A leucine on one helix of the target, a PIN domain-containing protein, lay beneath both helices of an 88-residue minibinder, with lysines close on either side.

Target sequence: MIILDTSFIVAYYNTRDENHERAAELMKTLVNGEYGDLRITDYVFDECMTVMLIRLKSLPETIKIGELIKKSMEIFSVGKEIFEESWILFKRQKETAFSFTDCTTLEVMKKMGMGNIATFDRDFKKVKSINVIGF

Starting binder: DDAYDDADWTEEELEASLEFVEVFLPQNQELLEELQEAMGSASSAASNRGGGRRRRRRRRNRERLESVIEFLRESRAELRRQLRERRQ

Folding the sequences together gives this model.
């Protein structure tokens, strides 16, 4: 399985994003099943809807993006255990600027034994236990 | 004022939505074509490499892409209909 973060999804669905063409090309590799099913957290879904609504200023487009995400990706619910572990990770971070949502993504990866993430956030390269797809 | 409470979209919103659909429909069609080619190639080459799990994953991805494409086609048809009605 491969997890995606907000930076990848926003780049894929916002044609004006500087990483749009790169995201579109990587999506071809991802859907081929090399890394398995595409997964996000519900926190990432929340962040995507918020960011896309602000950037596109269009509720109908943002709704369509939400529907496309729900049809193409598995959405994992962040529960209380992952929430609490994410808070610990968030407080302890050094040399990175992970959002709380990023911390929940890392804790989901750890709990589920996932090693692959598609992202354009360079801070993920600083985590030695994961393989970053997108660079 | 309740002019758009029933999800009546403005012409500008409909046009932006149609432009979105017209970008992503062919992109997803291309993704499906590439996946189908990969599935055809693997079927002819793979004899006994635990292909059952990969084959099921690719079938799921194909079904997901088909669902995405159907949604985009229906959206395009509806958006075109609504824009024609406003431009009469």
């Amino acid at each position: 399985m491969i997890i995606l973060d907000t930076s990848f999804i926003v780049a894929y669905y916002n044609t004006r994003d500087e990483n749009h063409e790169r995201a579109a090309e990587l999506m071809k590799t991802l859907v081929n099943g090399e890394y398995g099913d595409l997964r996000i957290t519900d926190y990432v879904f929340d962040e995507c809807m918020t960011v896309m609504l602000i950037r596109l200023k269009s509720l109908p487009e943002t709704i369509k993006i939400g529907e496309l995400i729900k049809k193409s990706m598995e959405i994992f619910s962040v529960g209380k255990e992952i929430f609490e572990e994410s808070w610990i990770l968030f407080k302890r971070q050094k040399e990175t600027a992970f959002s709380f949502t990023d911390c929940t993504t890392l804790e989901v990866m750890k709990k589920m034994g996932m090693g692959n993430i598609a992202t354009f956030d360079r801070d993920f390269k600083k985590v030695k236990s994961i393989n970053v797809i997108g660079f | 004022d309740d002019a758009y409470d029933d999800a009546d979209w403005t012409e500008e919103e409909l046009e932006a939505s149609l432009e979105f659909v017209e970008v992503f429909l062919p992109q997803n069609q291309e993704l499906l074509e590439e996946l189908q080619e990969a599935m055809g190639s693997a079927s002819s080459a793979a004899s006994n490499r635990g292909g059952g799990r990969r084959r099921r994953r690719r079938r799921r991805n194909r079904e997901r892409l088909e669902s995405v494409i159907e949604f985009l086609r229906e959206s395009r048809a509806e958006l075109r209909r609504q824009l024609r009605e406003r431009r009469q």

All structures and binding effects here were computed, not measured. Each round made replacements in the parent, the best binder up to that point.

## Round 1: W9→I/S17→Y

Binder W9, in a loop, rested on target L59, P60 and I63, while S17, on the first helix, grazed target P60, E61 and K64. The variant was dropped, with far worse predicted binding. It could not be placed reliably on the target, so no contacts explained the loss.

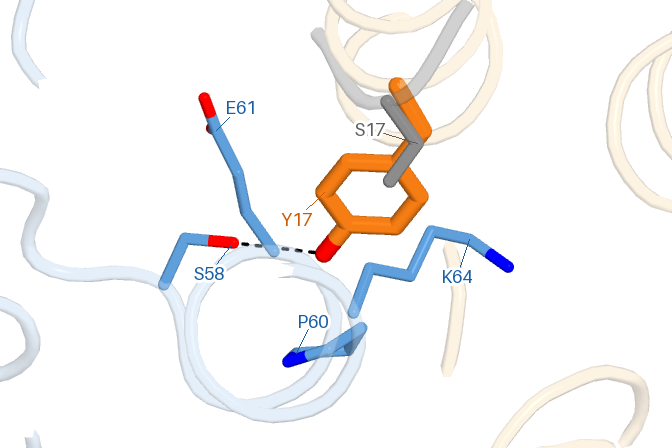
S17→Y, with the old side chain gray, the new one orange, and target S58, P60, E61 and K64 blue. Throughout, dashed lines are the polar contacts of just the one model drawn; the discussion ignores those that don't recur across predictions.

## Round 2: E34→D/F71→I

Binder E34, on the first helix, formed a salt bridge with target K28; F71, on the second, lay against target K64, E67, L68 and K71. The variant was predicted to bind far worse. The aspartate scarcely reached K28, the isoleucine kept only K71, and binder V21 and V68 lost their packing. Shortening the acid may have been costly, though the two effects were not separated.

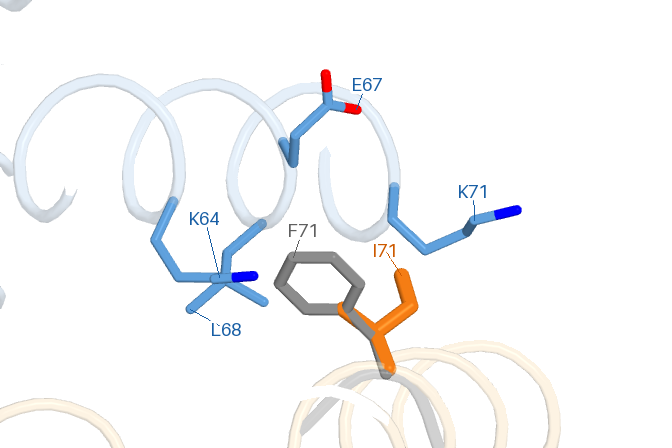
F71→I beside target K64, E67, L68 and K71.

## Round 3: N28→Q/L72→R

Binder N28 brushed target Y12, and binder L72 sat on the central leucine, target L68. Together the replacements sharply decreased predicted affinity. No dependable binding arrangement emerged. A charge pressed against that leucine was a plausible but unproven cause.

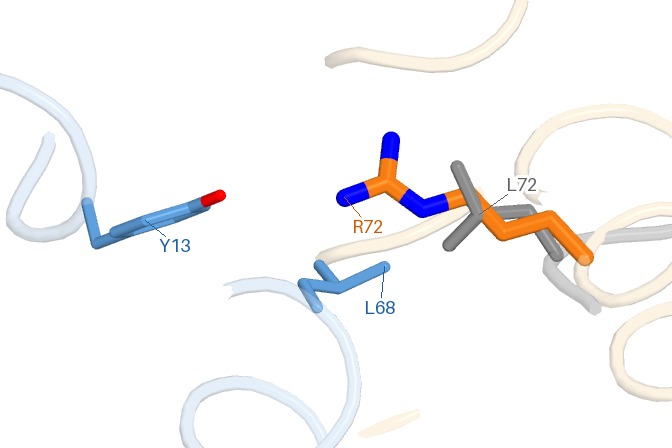
L72→R, superimposed on the parent's pose, near target Y13 and L68.

## Round 4: E34→S/L72→F

In the parent, E34 paired with target K28 and L72 touched target L68. These replacements shifted modelled binding strongly for the worse. Phenylalanine still met L68, but serine only skimmed target N32, and binder E30 also lost its bridge to K28. Leaving that lysine without its acidic partners probably contributed.

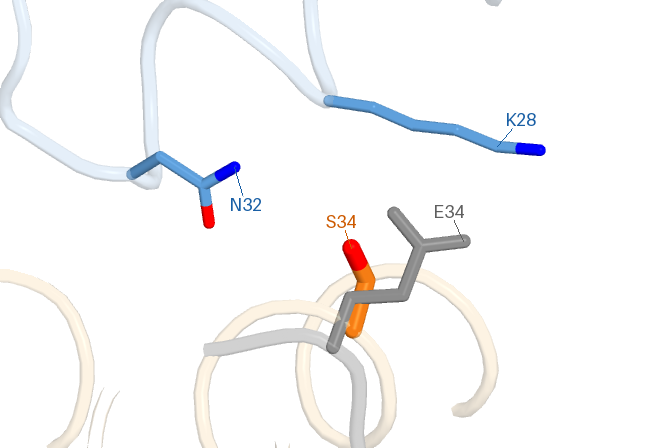
E34→S near target K28 and N32.

## Round 5: F24→R/L31→V

Binder F24 nestled against target Y12, Y13, T15 and H20, and binder L31 against target M27, K28 and V31. Set against the parent, the variant was a far weaker binder in the prediction. Its position on the target was uncertain, so a loss of nonpolar packing along the first helix remained conjecture.

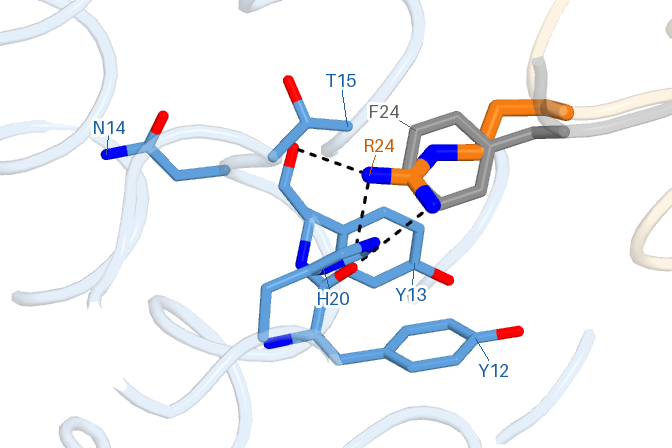
F24→R among target Y12, Y13, T15 and H20.

## Round 6: A38→S/F71→R

Binder A38 just reached target N32, while F71 covered target K64, E67, L68 and K71. Predicted binding was far poorer, and the variant was discarded. Serine hydrogen-bonded to N32, and arginine bridged to E67 and leaned on K71, but also came close to K64. Repulsion there may have outweighed the gains, which included new packing by binder Y4 and L65.

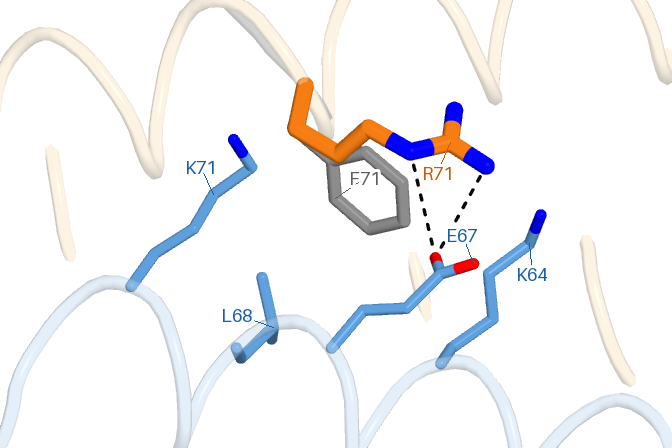
F71→R beside target K64, E67, L68 and K71.

## Round 7: R58→P/L79→I

On the binder's second helix, R58 hydrogen-bonded to the side chain and backbone of target N32, and L79 grazed target K64. The variant was expected to bind about equally, and the parent stayed. Proline lost those bonds, isoleucine remained marginal, and binder R64 gained a hydrogen bond to the backbone of target M73. The N32 bonds were apparently dispensable or compensated.

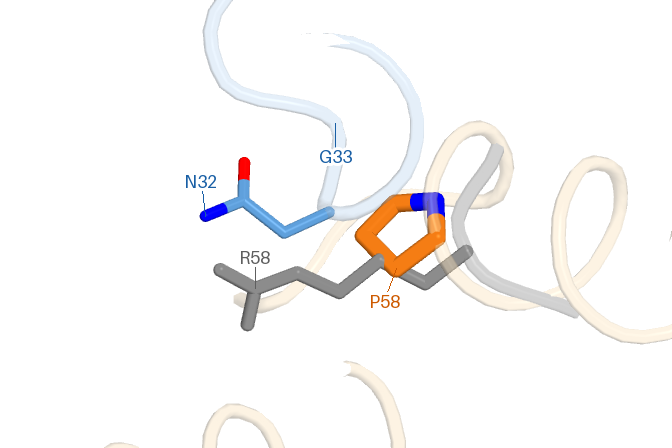
R58→P near target N32 and G33.

## Round 8: R57→A/F71→I

Binder R57 lay on G36 in a target loop, and F71 spanned target K64, E67, L68 and K71. The pair scarcely altered predicted affinity and was not kept. Alanine still touched G36, isoleucine held only K71, and binder L31 slipped off target V31. Tolerance of F71→I here suggested that E34→D had done the damage in round 2.

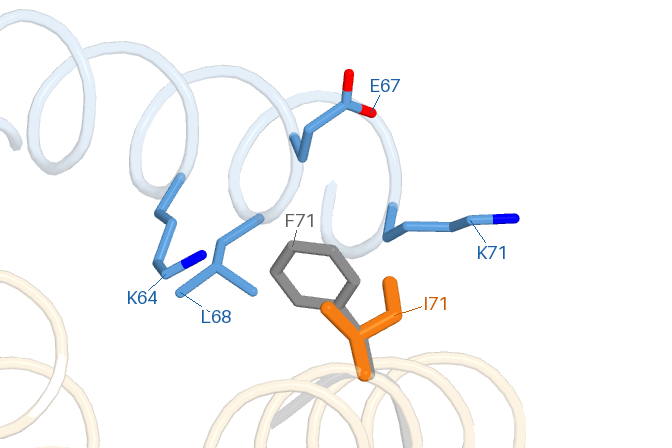
F71→I facing target K64, E67, L68 and K71.

## Round 9: V23→P/L72→I

Binder V23 made glancing contact with target T15, and L72 rested on target L68. Placed in the parent, the replacements caused a large unfavorable shift in computed binding. No trustworthy pose was found. Proline, lacking a backbone amide hydrogen, may have disrupted the first helix, although the isoleucine could not be cleared.

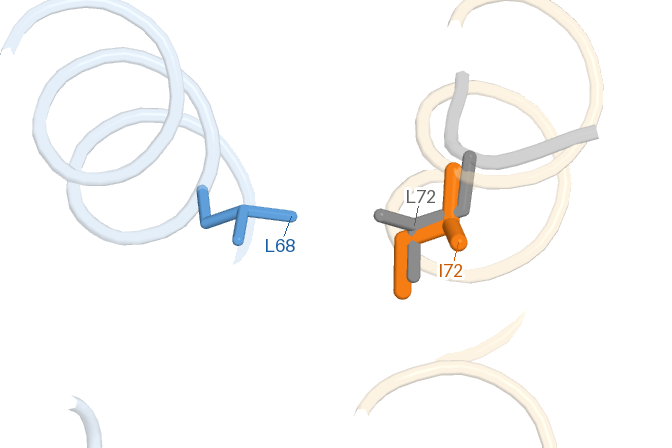
L72→I next to target L68.

## Round 10: Q27→P/L79→R

Binder Q27 lightly touched target Y12, H20 and A24, as L79 did target K64. The variant was modelled as a much weaker binder than the parent. Its contacts could not be assigned, but proline within the first helix was again a suspect, as was added positive charge near K64.

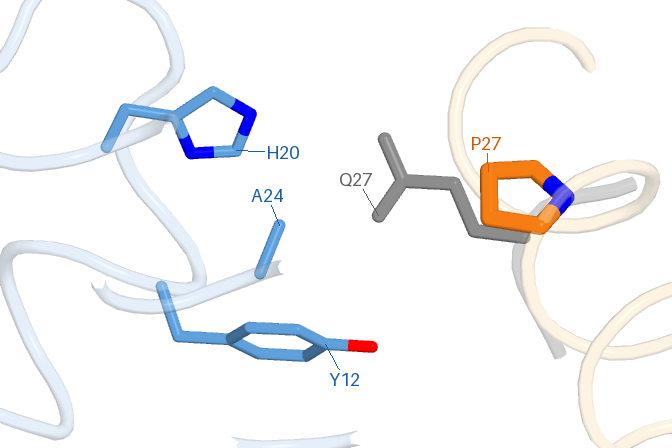
Q27→P near target Y12, H20 and A24.

## Round 11: F24→E/V68→A

Binder F24 covered target Y12, Y13, T15 and H20, and V68 met target L68. This variant was rejected for worse predicted binding. Glutamate retained only Y13, alanine hardly reached the target, and binder F20 lost Y13. Thinner hydrophobic packing from both helices seemed the likely reason.

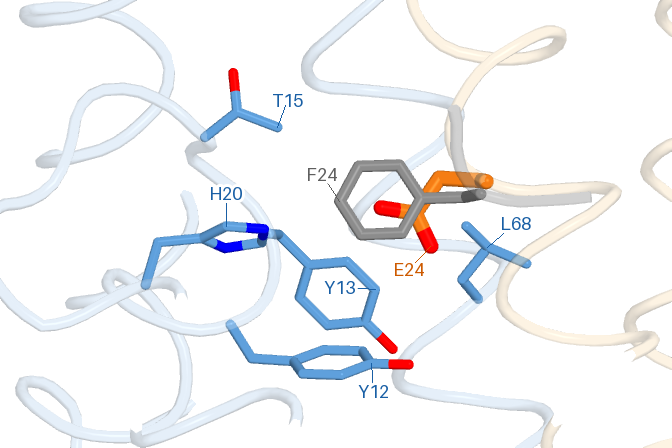
F24→E with target Y12, Y13, T15, H20 and L68.

## Round 12: A16→S/S17→T

On the binder's first helix, A16 skimmed target E61, and S17 skimmed target P60, E61 and K64. The variant was predicted to bind better and became the parent. The new serine stayed peripheral, near target S58 and E61, whereas threonine settled against K64 as binder V21 left it. Threonine's extra methyl may have suited the lysine's aliphatic stem, but neither replacement was tested alone.

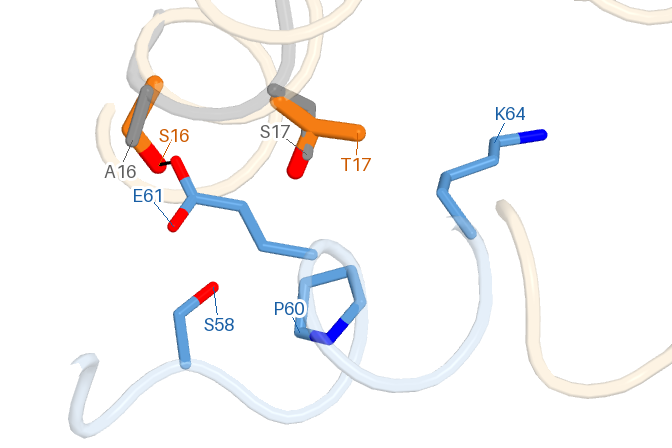
A16→S/S17→T beside target S58, P60, E61 and K64.

## Round 13: W9→M/E30→D

Binder W9 lay across target L59, P60 and I63, and E30 bridged to target K28. The change made little difference to computed affinity and was set aside. Methionine kept only P60, and aspartate had no lasting contact. Neither the large ring nor this bridge seemed essential, perhaps in part because binder E34 still served K28.

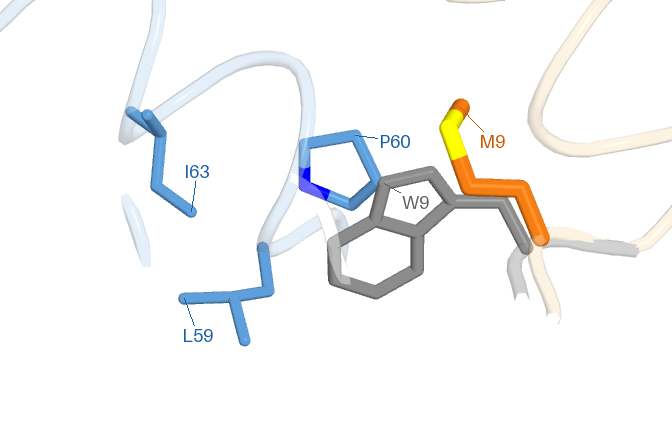
W9→M against target L59, P60 and I63.

## Round 14: F24→Y/E30→K

In this parent, F24 touched target Y12, Y13 and T15, and E30 paired with target K28. The replacements left predicted binding about where it was and were not carried forward. Tyrosine stayed on Y12 and Y13 and hydrogen-bonded to the Y12 backbone, while lysine brought like charge near K28. Either both were harmless or a gain offset a loss.

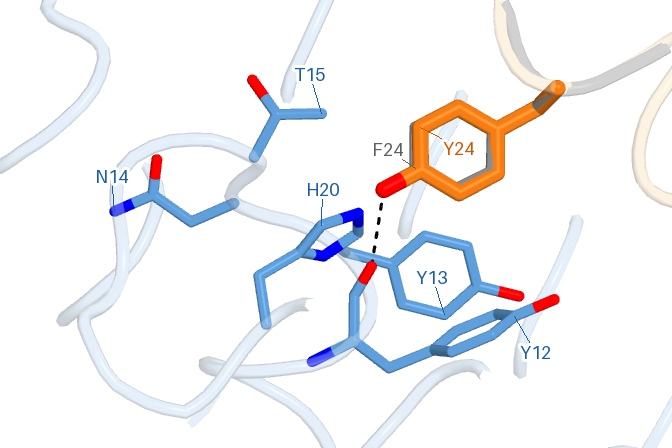
F24→Y among target Y12, Y13, T15 and H20.

## Round 15: Y4→L/S16→R

Binder Y4, in a loop, leaned on target I63, and S16 brushed target S58 and E61. The variant was computed to be roughly equivalent to the parent, which was retained. Leucine made no steady contact, but arginine bridged to E61 and hydrogen-bonded to the backbone of target L56. New polar contacts may have balanced the lost packing.

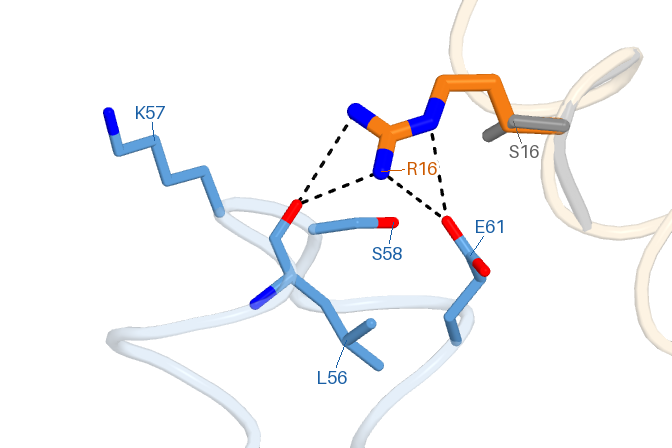
S16→R near target L56, K57, S58 and E61.

## Round 16: W9→I/N61→I

Binder W9 covered target L59, P60 and I63; N61 touched target V31 and hydrogen-bonded to its backbone. The prediction showed no real gain or loss, so the parent stood. Binder I9 kept only P60, I61 lay on target V31 and G36, and binder R64 gained a bond to the target K71 backbone. Packing perhaps stood in for the asparagine's bond, and tolerance of W9→I made S17→Y the likelier culprit in round 1.

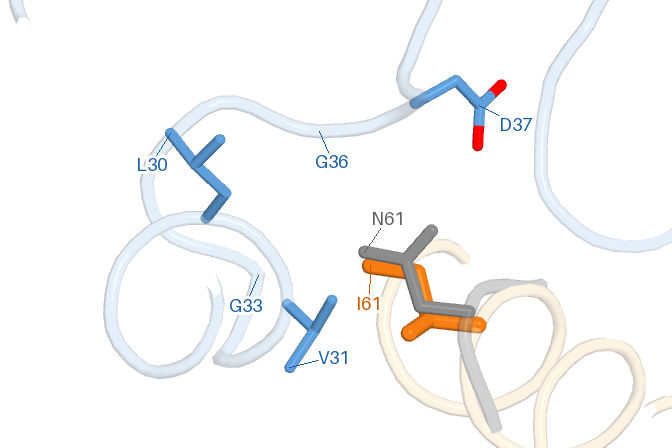
N61→I beside target L30, V31, G33, G36 and D37.

## Round 17: R57→V/F71→Y

Binder R57 rested on target G36, and F71 on target K64, E67, L68 and K71. The variant was expected to bind better and was adopted. Valine fitted against target G33, G36 and D37, while tyrosine preserved the ring's packing and added a hydrogen bond to K64. Binder R54 also reached G33, and F20 left target Y13. The hydroxyl, the broader loop contact or both could explain the gain.

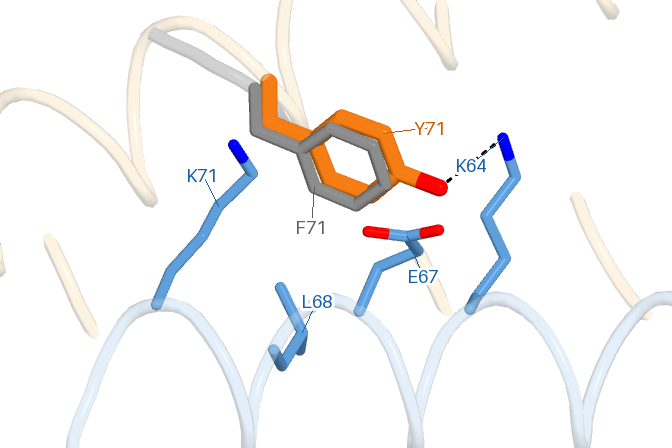
F71→Y beside target K64, E67, L68 and K71.

## What the predictions favored

The best design carried A16→S/S17→T/R57→V/F71→Y and was predicted, with a confidently modelled interface, to bind far better than the start.

Final binder: DDAYDDADWTEEELESTLEFVEVFLPQNQELLEELQEAMGSASSAASNRGGGRRRRVRRRNRERLESVIEYLRESRAELRRQLRERRQ

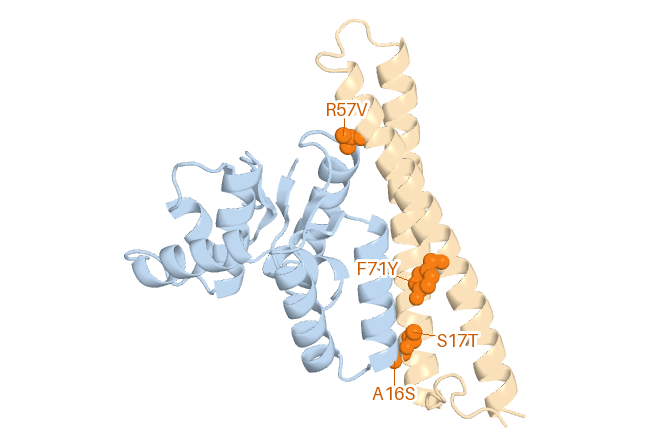
The final complex, with the target pale blue, the binder pale orange and side chains differing from the start as orange spheres.

The predictions favored a largely nonpolar face over target K64 and L68, supplied by binder T17, F20, Y71 and L72, with hydroxyls from Y71 and S75 bonding to the lysine. They also favored an aromatic ring at binder position 24, against target Y12 and Y13, and a glutamate at 34, long enough to reach target K28. Valine at 57 suited the target's glycine-containing loop. Binder R60 and R64 bridged to target acids but, like F20, were never varied.

Because replacements came in pairs, these preferences were inferences. Binder positions 4, 9, 30, 58 and 61 tolerated change. The predictions argued against proline within the first helix, a bulky ring at 17, charge at 24 or 71, a shorter side chain at 34, and giving up the leucine at 72.